User: The target is an ArnR1-like winged helix-turn-helix domain-containing protein.

Target sequence: MKRRRSKLEIYVDVIQIIKNGTRKPTRIMYGANLSWKPLQRILRSMVSQGLIREVDASDDRDKRTNKYYEITQKGENVIKYFKQARNLLVLEEVSEMLQ

Starting antibody Fv: VH: EVQLVESGGGLVQPGGSLRLSCAASGFTLSNYIMNWVRQAPGKGLEWVGEIYPKEVGSTTHYAESVKGRFTISRDDSKNSLYLQMNSLKTEDTAVYYCARLGFDVSDVVGEEVPQPPWGQGTTVTVSS VL: DIVMTQTPLSLSVTPGQPASISCKSSQSVEEDIGNIALNWVLQKPGQSPQRLIYEVSNRLSGVPDRFSGSGSGTDFTLKISRVEAEDVGVYYCMQDLDTVTFGQGTKLEIK

Here is the predicted structure of the unmutated complex.
């Protein structure tokens, strides 16, 4: 039985994966346990909000570009502030989640 | 500029085959979910199928009405999408569009989302 | 398959008057807790289709602000606050949750 993650939990999961050095969309998809279409929508939202940035790099000489993602300073700050807020509220939140 | 151009439409008899092509320019086709959509004369839009980006294995999905008869493929070296249509029926008569229906992150500029491209369409007529 | 049902199937509107188009999905088109895969597409006479609205209510670049989308659950609405002559065409709702389906279309005409 799987618990459905909140949108905030999914955002934090994705940003944390990218912060840890996972840059390729397919690896982010598998690491965050998302399907491709939801991942694309979330990445678009995060780029639009300045939490991550797209980096174009070609691994192939035939004019195709590979795209991947890197965390921004704003994204770093979101992770930092989320962890700080969670630590301050952990007893209530953890108690609710364990119920 | 981002553009899709279909070709290969024509007149074909029932039971025949036809291959449609869609040439993309201004973007790398293999990074996007690409779709075929058709429109029968005087009728609404009908999704035909899709092909997923190369990096997720180029998985395809089809509408039930065409499954087993139509095949979507991609040639990355030509930046081109194809629709192979076999065992054609009169109800397959339509204008066929290739289109990018979803969004990719690289299409986002601030909060504005640009139009995902559609081709101009190519006409397939299945008639005896 | 997710069936998209539009009402009305045709509208005839005096320029400057509002128009409203309803779309009902046979099941939820919501992914996770924030992504509702509901779109509005316009096909003007003799043209290829174009997207107006994504994720229920977000206008694409270049779409006039007289177009607005709303809705939740399985019920969605496209509104045009003041119809103009250039708005003539067929309007489709479209879901792209997993596969893609279109509504039947709503033909908008000017009286």
């Amino acid at each position: 039985m799987k618990r459905r993650r909140s949108k905030l939990e999914i955002y934090v999961d994705v940003i944390q994966i990218i912060k840890n050095g996972t840059r390729k969309p397919t690896r982010i998809m598998y690491g965050a346990n998302l399907s491709w279409k939801p991942l694309q929508r979330i990445l678009r939202s995060m780029v639009s909000q300045g939490l991550i940035r797209e980096v174009d790099a070609s691994d192939d000489r035939d004019k195709r570009t590979n795209k991947y993602y890197e965390i921004t300073q704003k994204g770093e700050n979101v992770i930092k502030y989320f962890k700080q807020a969670r630590n301050l509220l952990v007893l209530e939140e953890v108690s609710e989640m364990l119920q | 500029e981002v553009q899709l151009v279909e070709s290969g439409g024509g007149l074909v008899q029932p039971g025949g085959s036809l291959r449609l092509s869609c040439a993309a320019s201004g973007f790398t086709l293999s990074n996007y979910i690409m779709n075929w959509v058709r429109q029968a004369p005087g009728k609404g839009l009908e999704w035909v199928g899709e092909i997923y980006p190369k990096e997720v294995g180029s998985t395809t999905h089809y509408a039930e009405s065409v499954k087993g008869r139509f095949t979507i493929s991609r040639d990355d070296s030509k930046n081109s999408l194809y629709l192979q249509m076999n065992s054609l029926k009169t109800e397959d008569t339509a204008v066929y569009y290739c289109a990018r229906l979803g969004f990719d992150v690289s299409d986002v500029v601030g909060e504005e989302v640009p139009q995902p491209p559609w081709g101009q369409g190519t006409t397939v007529t299945v008639s005896s | 398959d997710i069936v998209m049902t539009q009402t009305p199937l045709s509208l005839s509107v005096t320029p400057g008057q509002p128009a409203s188009i309803s779309c009902k999905s046979s099941q939820s088109v919501e992914e996770d807790i924030g992504n509702i895969a509901l779109n509005w597409v316009l096909q003007k006479p003799g043209q290829s289709p174009q997207r107006l609205i994504y994720e229920v209510s977000n206008r694409l670049s270049g779409v006039p602000d007289r177009f607005s989308g709303s809705g939740s659950g399985t019920d969605f609405t496209l509104k045009i606050s003041r119809v103009e002559a250039e708005d003539v065409g067929v309007y489709y709702c479209m879901q792209d949750l997993d596969t893609v389906t279109f509504g039947q279309g709503t033909k908008l005409e000017i009286k």

All structures, and all verdicts on whether a substitution helps, hurts or preserves binding, are computed rather than measured.

The first step is L:Gly34 to Asn (numbering runs sequentially along each chain; H: and L: mark the antibody's heavy and light chains, and target residues are unprefixed). What happens?

Model: The glycine has no lasting target contact. The substitution is predicted to be neutral, so the starting design remains the template, the best design so far. Asparagine only grazes Lys7, probably adding too little to matter.

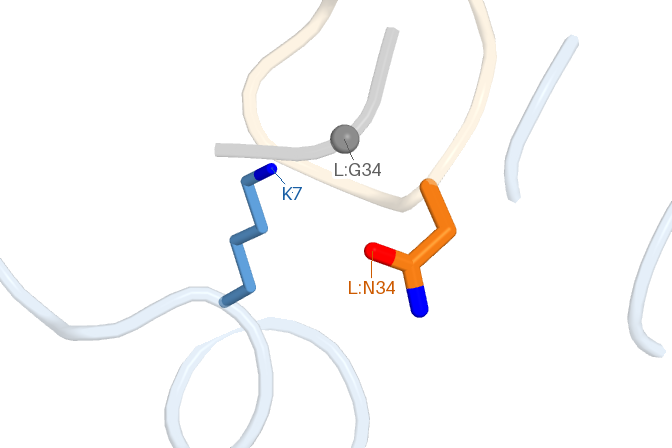
L:Gly34 to Asn beside Lys7, with the old residue gray, the new one orange and the target blue. Throughout, dashed lines are the polar contacts of just the one model drawn; the description keeps to bonds found in a majority of the models.

User: What about L:Ile33 to Val with L:Asn35 to Asp?

Model: The isoleucine brushes Arg4 and Lys7, and the asparagine rests against Arg41. The pair is predicted to be neutral. Valine meets Ile10, Pro38 and Ile42, and aspartate forms a salt bridge with Lys7, but losses elsewhere, including L:Glu30's bridge to Arg4, may cancel these gains.

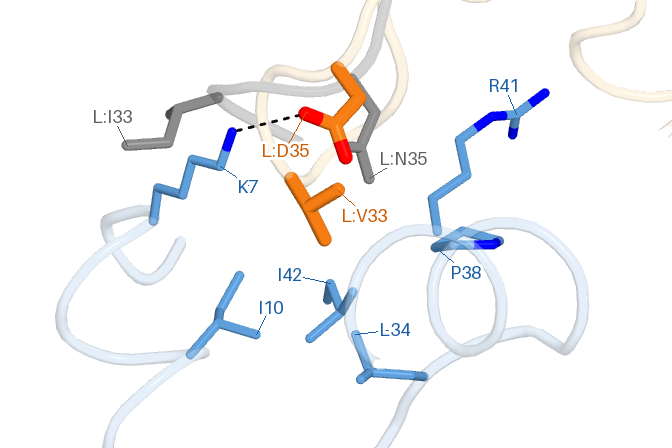
L:Ile33 to Val and L:Asn35 to Asp near Lys7, Ile10 and Ile42, with the old binder overlaid on the new pose.

User: And H:Ser30 to Thr?

Model: This CDR-H1 serine makes no consistent contact. Binding is predicted to be unchanged. Threonine reaches Arg64, but touching a flexible loop side chain may be worth little.

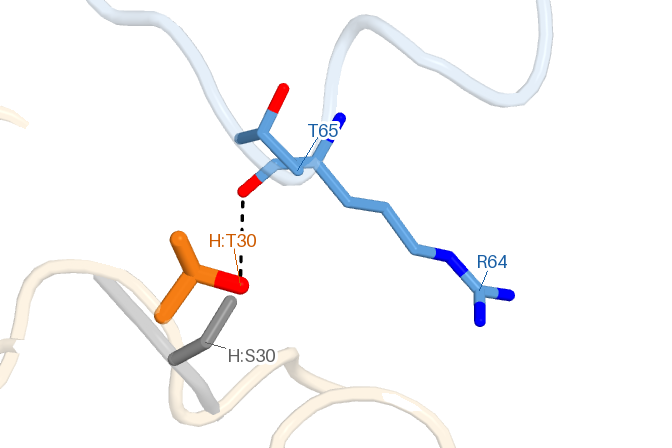
H:Ser30 to Thr near Arg64 and Thr65.

User: How do H:Thr28 to Asn and H:Val56 to Ile fare together?

Model: The threonine lies against Arg64, the valine against Trp36. This step is predicted to be neutral. Asparagine lets go of Arg64, which suggests that contact is dispensable, while isoleucine keeps a hydrophobic surface on Trp36.

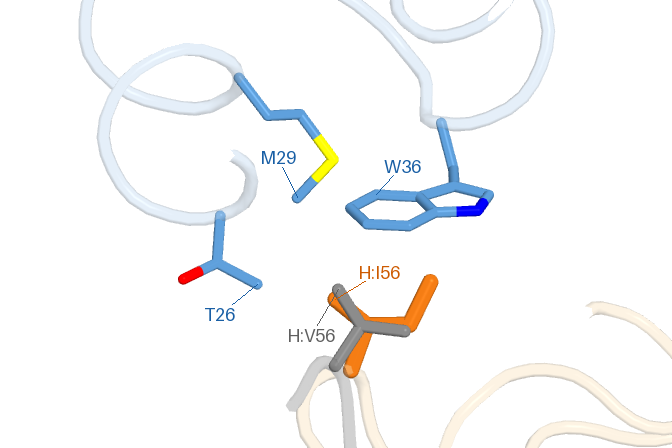
H:Val56 to Ile near Thr26, Met29 and Trp36.

User: What does H:Ile33 to Leu do?

Model: The isoleucine touches Trp36 and Lys37 from CDR-H1. The variant is expected to bind about as well. Leucine retains only Lys37; perhaps CDR-H2 covers Trp36 well enough without it.

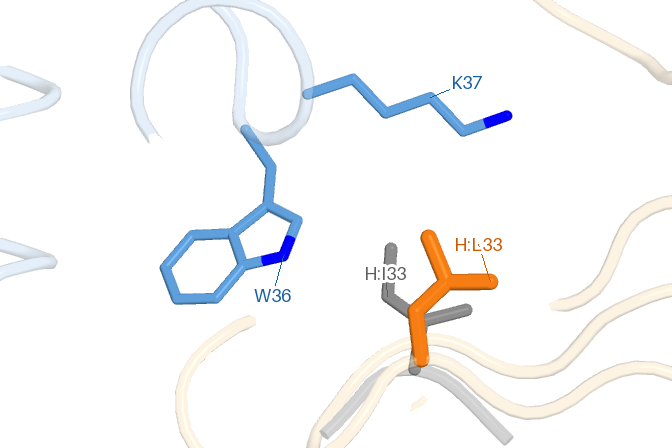
H:Ile33 to Leu beside Trp36 and Lys37.

User: And H:Asp104 to Trp?

Model: This CDR-H3 aspartate just skims Gln40. The substitution is predicted to be neutral. The indole settles against Trp36 and Gln40, while L:Asp32 loses its backbone hydrogen bond to Arg4. The contacts don't clearly explain why the added surface brings no gain.

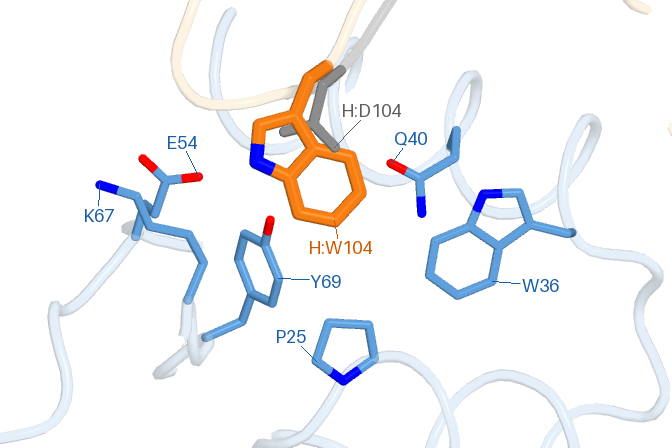
H:Asp104 to Trp near Trp36 and Gln40.

User: What about H:Thr28 to Ile?

Model: The threonine contacts Arg64. Predicted binding holds steady, so the template is still the starting design. Isoleucine keeps the contact that asparagine drops, with the same outcome, so this position seems to contribute little.

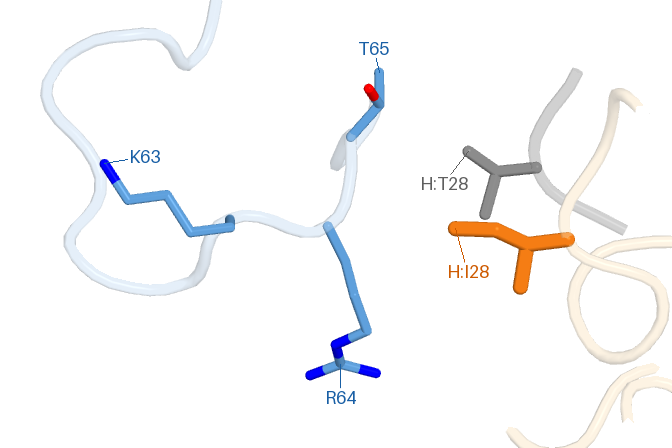
H:Thr28 to Ile beside Lys63, Arg64 and Thr65.

User: What happens with L:Asp32 to Glu and L:Ile33 to Ala?

Model: In CDR-L1, the aspartate has a backbone hydrogen bond to Arg4, and the isoleucine lightly touches Arg4 and Lys7. Together the substitutions are predicted to be beneficial, and the variant becomes the template. Glutamate lies against Leu34, alanine tucks against Ile10 and Ile42, and H:Ser106 gains a hydrogen bond to Glu54. The loop may sit better on this hydrophobic patch, though neither substitution can be credited alone.

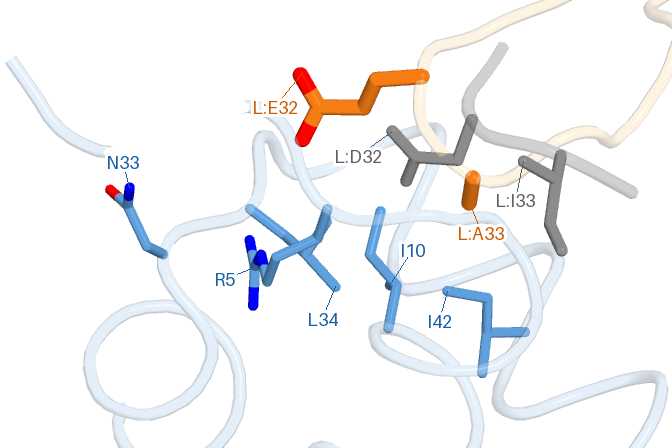
L:Asp32 to Glu and L:Ile33 to Ala near Ile10, Leu34 and Ile42, with the old binder overlaid on the new pose.

User: How about L:Glu31 to Trp?

Model: The glutamate touches Pro38 and forms a salt bridge with Arg41. Replacing it is predicted to weaken binding greatly. Tryptophan reaches Leu34, Pro38 and Ile42, but the bridge disappears, L:Glu32 leaves Leu34 and L:Ala33 leaves Ile10. The ring probably crowds its neighbours while removing a useful charge.

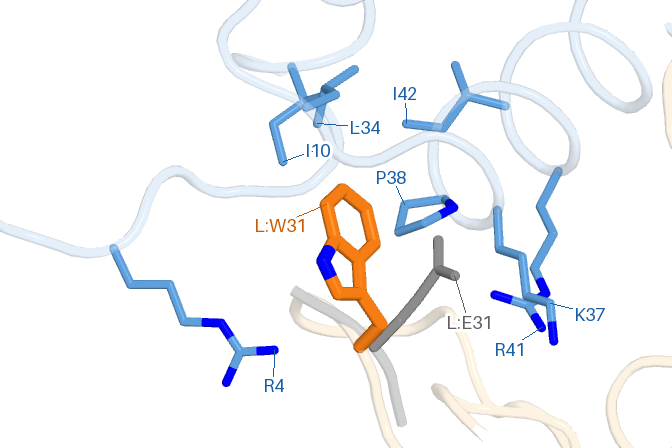
L:Glu31 to Trp near Leu34, Pro38, Arg41 and Ile42.

User: And L:Glu55 to Arg?

Model: This CDR-L2 glutamate lies against Arg41 and pairs with Arg44. The variant is expected to be a far weaker binder. It cannot be placed reliably, so its contacts are unknown, but repulsion from those arginines is a likely cause.

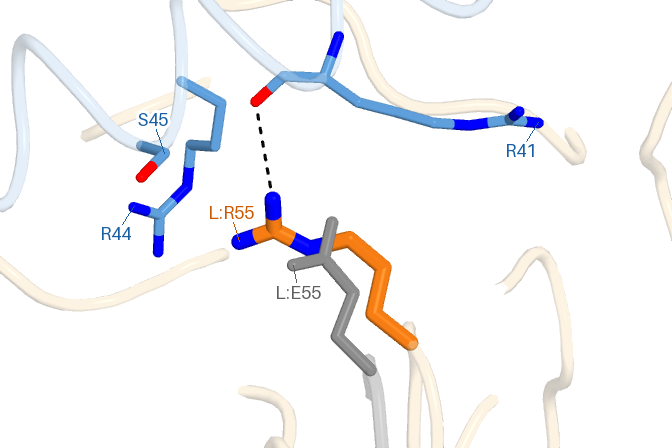
L:Glu55 to Arg with Arg41, Arg44 and Ser45.

User: What about combining H:Tyr52 to Asn, H:Glu55 to Thr, H:Ser106 to Glu and L:Glu32 to Lys?

Model: H:Tyr52 touches Trp36 and Lys37, H:Glu55 touches Thr26 and Trp36, H:Ser106 hydrogen-bonds to Glu54, and L:Glu32 meets Leu34. The combination is predicted to be strongly deleterious. No trustworthy binding arrangement emerges. Uncovering Trp36 or putting an acid near Glu54 could contribute, but the effects cannot be separated.

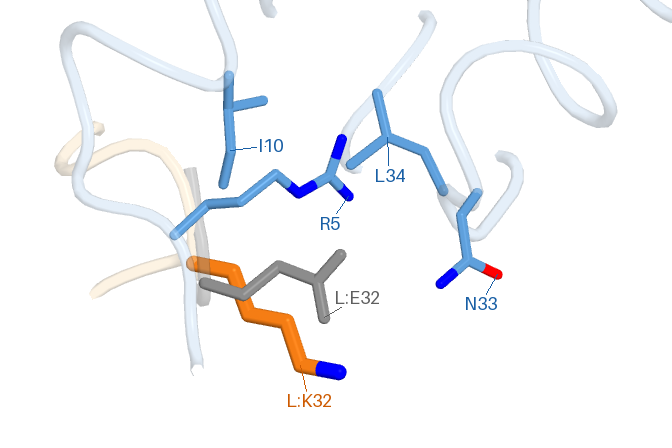
L:Glu32 to Lys near Arg5 and Leu34, with the variant overlaid on the template's pose.

User: And H:Val108 to Asn with L:Glu32 to Met?

Model: The valine sits against Arg44, Val47 and Ser48, the glutamate against Leu34. The step is predicted to be neutral and is not kept. Asparagine trades Val47 for a backbone hydrogen bond to Ser48, and methionine covers Leu34 and Pro38, hinting that L:32 need not be charged.

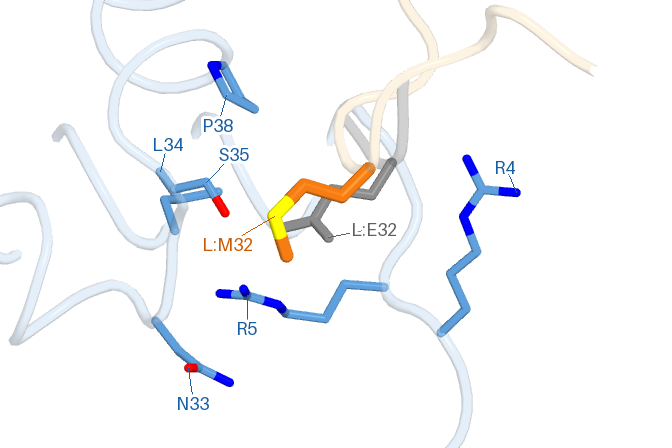
L:Glu32 to Met near Leu34, Ser35 and Pro38.

User: What does L:Glu31 to Asp do?

Model: The glutamate contacts Pro38 and bridges to Arg41. Shortening it is predicted to strengthen binding, and aspartate joins the template. Those contacts persist, and L:Glu32 gains a hydrogen bond to Ser35, although H:Lys54 approaches the similarly charged Arg64. The shorter acid may seat the loop better while keeping the charge that tryptophan removes.

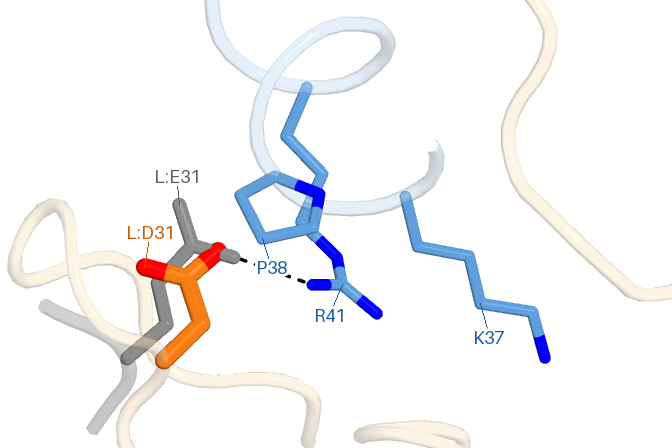
L:Glu31 to Asp beside Lys37, Pro38 and Arg41.

User: How do H:Glu55 to Asp, H:Phe103 to Val, L:Ala33 to Leu and L:Asn35 to Asp fare?

Model: H:Glu55 touches Thr26 and Trp36, H:Phe103 touches Arg44, and L:Ala33 meets Ile10 and Ile42. L:Asn35 hydrogen-bonds to Lys7 and rests on Arg41. The set is predicted to weaken binding. H:Asp55 merely grazes Thr26, while H:Val103 stays on Arg44, L:Leu33 adds Leu34 and Pro38, and L:Asp35 pairs with Lys7. Reduced coverage of Trp36 or extra bulk in CDR-L1 may outweigh the gains.

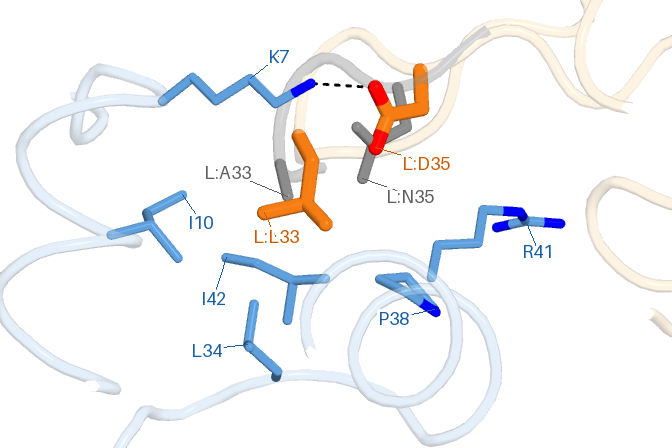
L:Ala33 to Leu and L:Asn35 to Asp near Lys7, Ile10, Pro38 and Ile42.

User: What about H:Tyr52 to Met, H:Val105 to Tyr, H:Ser106 to Thr and L:Gly34 to Trp?

Model: H:Tyr52 lies on Trp36 and Lys37, and H:Val105 among Leu43, Arg44, Val47 and Tyr69. H:Ser106 hydrogen-bonds to Glu54, and L:Gly34 scarcely reaches Lys7. The variant is expected to be a stronger binder and becomes the template.

H:Met52 keeps the same partners. H:Tyr105 contacts Pro25, Leu43, Arg44 and Tyr69, with a backbone hydrogen bond to Gln40. H:Thr106 meets Lys67 and Tyr69, with a backbone hydrogen bond to the lysine. L:Trp34 spreads over Arg4, Ser6 and Lys7 and hydrogen-bonds to the Arg5 backbone. The new aromatics plausibly fill unused space, but no substitution is tested alone.

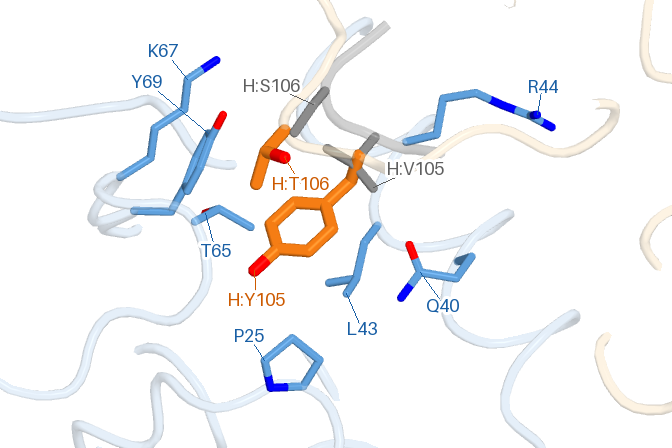
H:Val105 to Tyr and H:Ser106 to Thr near Pro25, Gln40, Lys67 and Tyr69.

User: And L:Asp96 to Arg?

Model: This CDR-L3 aspartate holds Arg41 through a salt bridge and a backbone hydrogen bond. The charge reversal is predicted to be deleterious. The hydrogen bond survives, but the bridge goes and the arginine sits near Lys37, probably exchanging attraction for repulsion.

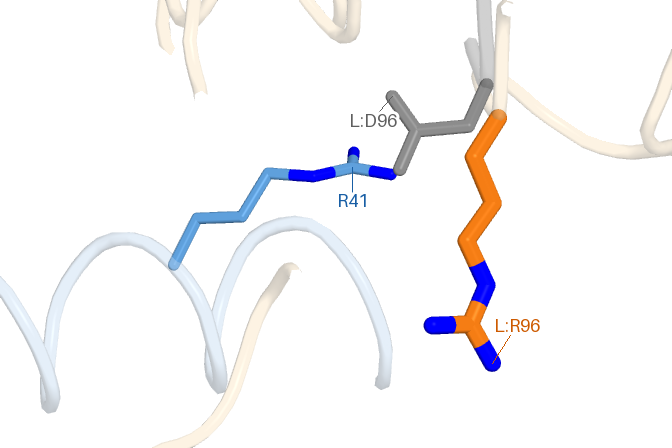
L:Asp96 to Arg beside Arg41.

User: What happens with H:Asn31 to Asp, H:Phe103 to Val, L:Trp34 to Ser and L:Tyr54 to Gln?

Model: H:Asn31 touches Arg64 and makes a backbone hydrogen bond to it. H:Phe103 and the framework residue L:Tyr54 lie against Arg44, and L:Trp34 spans Arg4 to Lys7. This variant is expected to be a much weaker binder. H:Val103 stays on Arg44, but L:Gln54 loses it, H:Asp31 only brushes the Arg64 loop, and L:Ser34 keeps just Lys7. H:Tyr105 also leaves Leu43 and Tyr69. Losing so much aromatic surface probably contributes, though the blame cannot be divided.

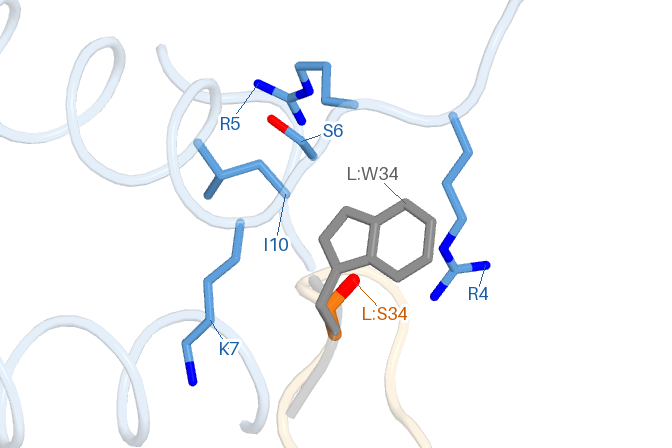
L:Trp34 to Ser near Arg4, Arg5, Ser6 and Lys7.

User: And H:Glu111 to Gly?

Model: This CDR-H3 glutamate leans on Ser48. Its removal is predicted to be neutral, leaving the template unchanged. Glycine hardly reaches Ser48 and H:Tyr105 slips off Leu43 and Arg44, but new contacts, such as H:Thr106 with Arg44, may compensate.

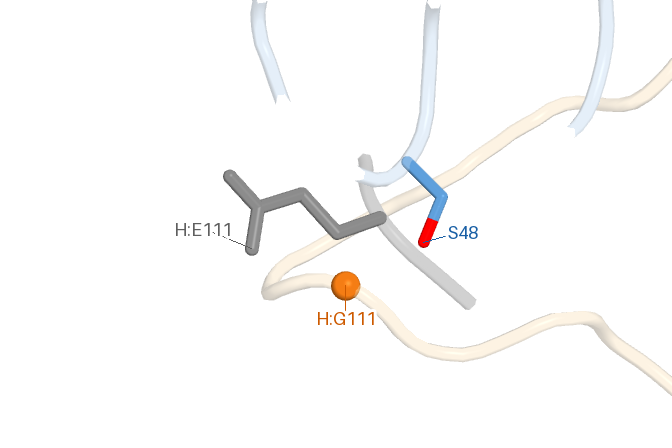
H:Glu111 to Gly beside Ser48.

User: Which design is best overall?

Model: The current template, expected to be a far stronger binder than the start. It carries H:Tyr52 to Met, H:Val105 to Tyr, H:Ser106 to Thr, L:Glu31 to Asp, L:Asp32 to Glu, L:Ile33 to Ala and L:Gly34 to Trp.

Its sequence: VH: EVQLVESGGGLVQPGGSLRLSCAASGFTLSNYIMNWVRQAPGKGLEWVGEIMPKEVGSTTHYAESVKGRFTISRDDSKNSLYLQMNSLKTEDTAVYYCARLGFDYTDVVGEEVPQPPWGQGTTVTVSS VL: DIVMTQTPLSLSVTPGQPASISCKSSQSVEDEAWNIALNWVLQKPGQSPQRLIYEVSNRLSGVPDRFSGSGSGTDFTLKISRVEAEDVGVYYCMQDLDTVTFGQGTKLEIK

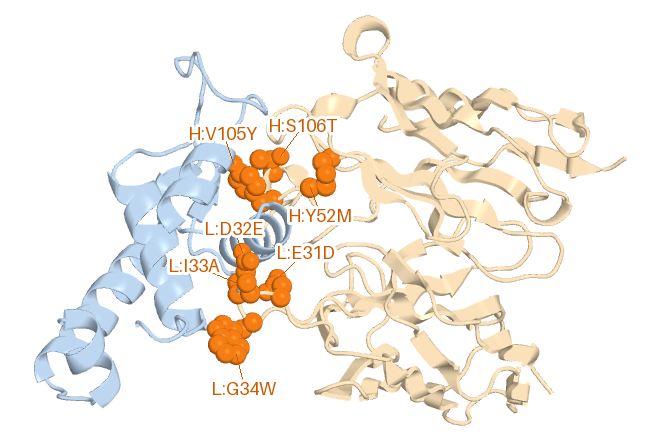
The final complex, with the target pale blue, the binder pale orange and side chains that differ from the start as orange spheres.

User: What does this target want from a binder?

Model: The predictions favor acids facing the basic helix that bears Lys37, Arg41 and Arg44. Single substitutions support L:Glu55, L:Asp96 and an acid at L:31, preferably aspartate. H:Glu50 also pairs with Lys37 but is untested.

They also favor close packing around those charges, though this evidence comes from combined substitutions: a small L:Ala33 against Ile42, L:Trp34 on the N-terminal segment, H:Tyr105 and H:Thr106 by Tyr69, aromatic H:Phe103 and L:Tyr54 on Arg44, and side chains at H:52 and H:55 long enough to cover Trp36. The substitutions tried at H:28, H:30, H:33, H:104 and H:111 make little predicted difference.

They disfavor positive charge at L:55 or L:96, a bulky ring in place of the acid at L:31, and trimming several large contact residues at once.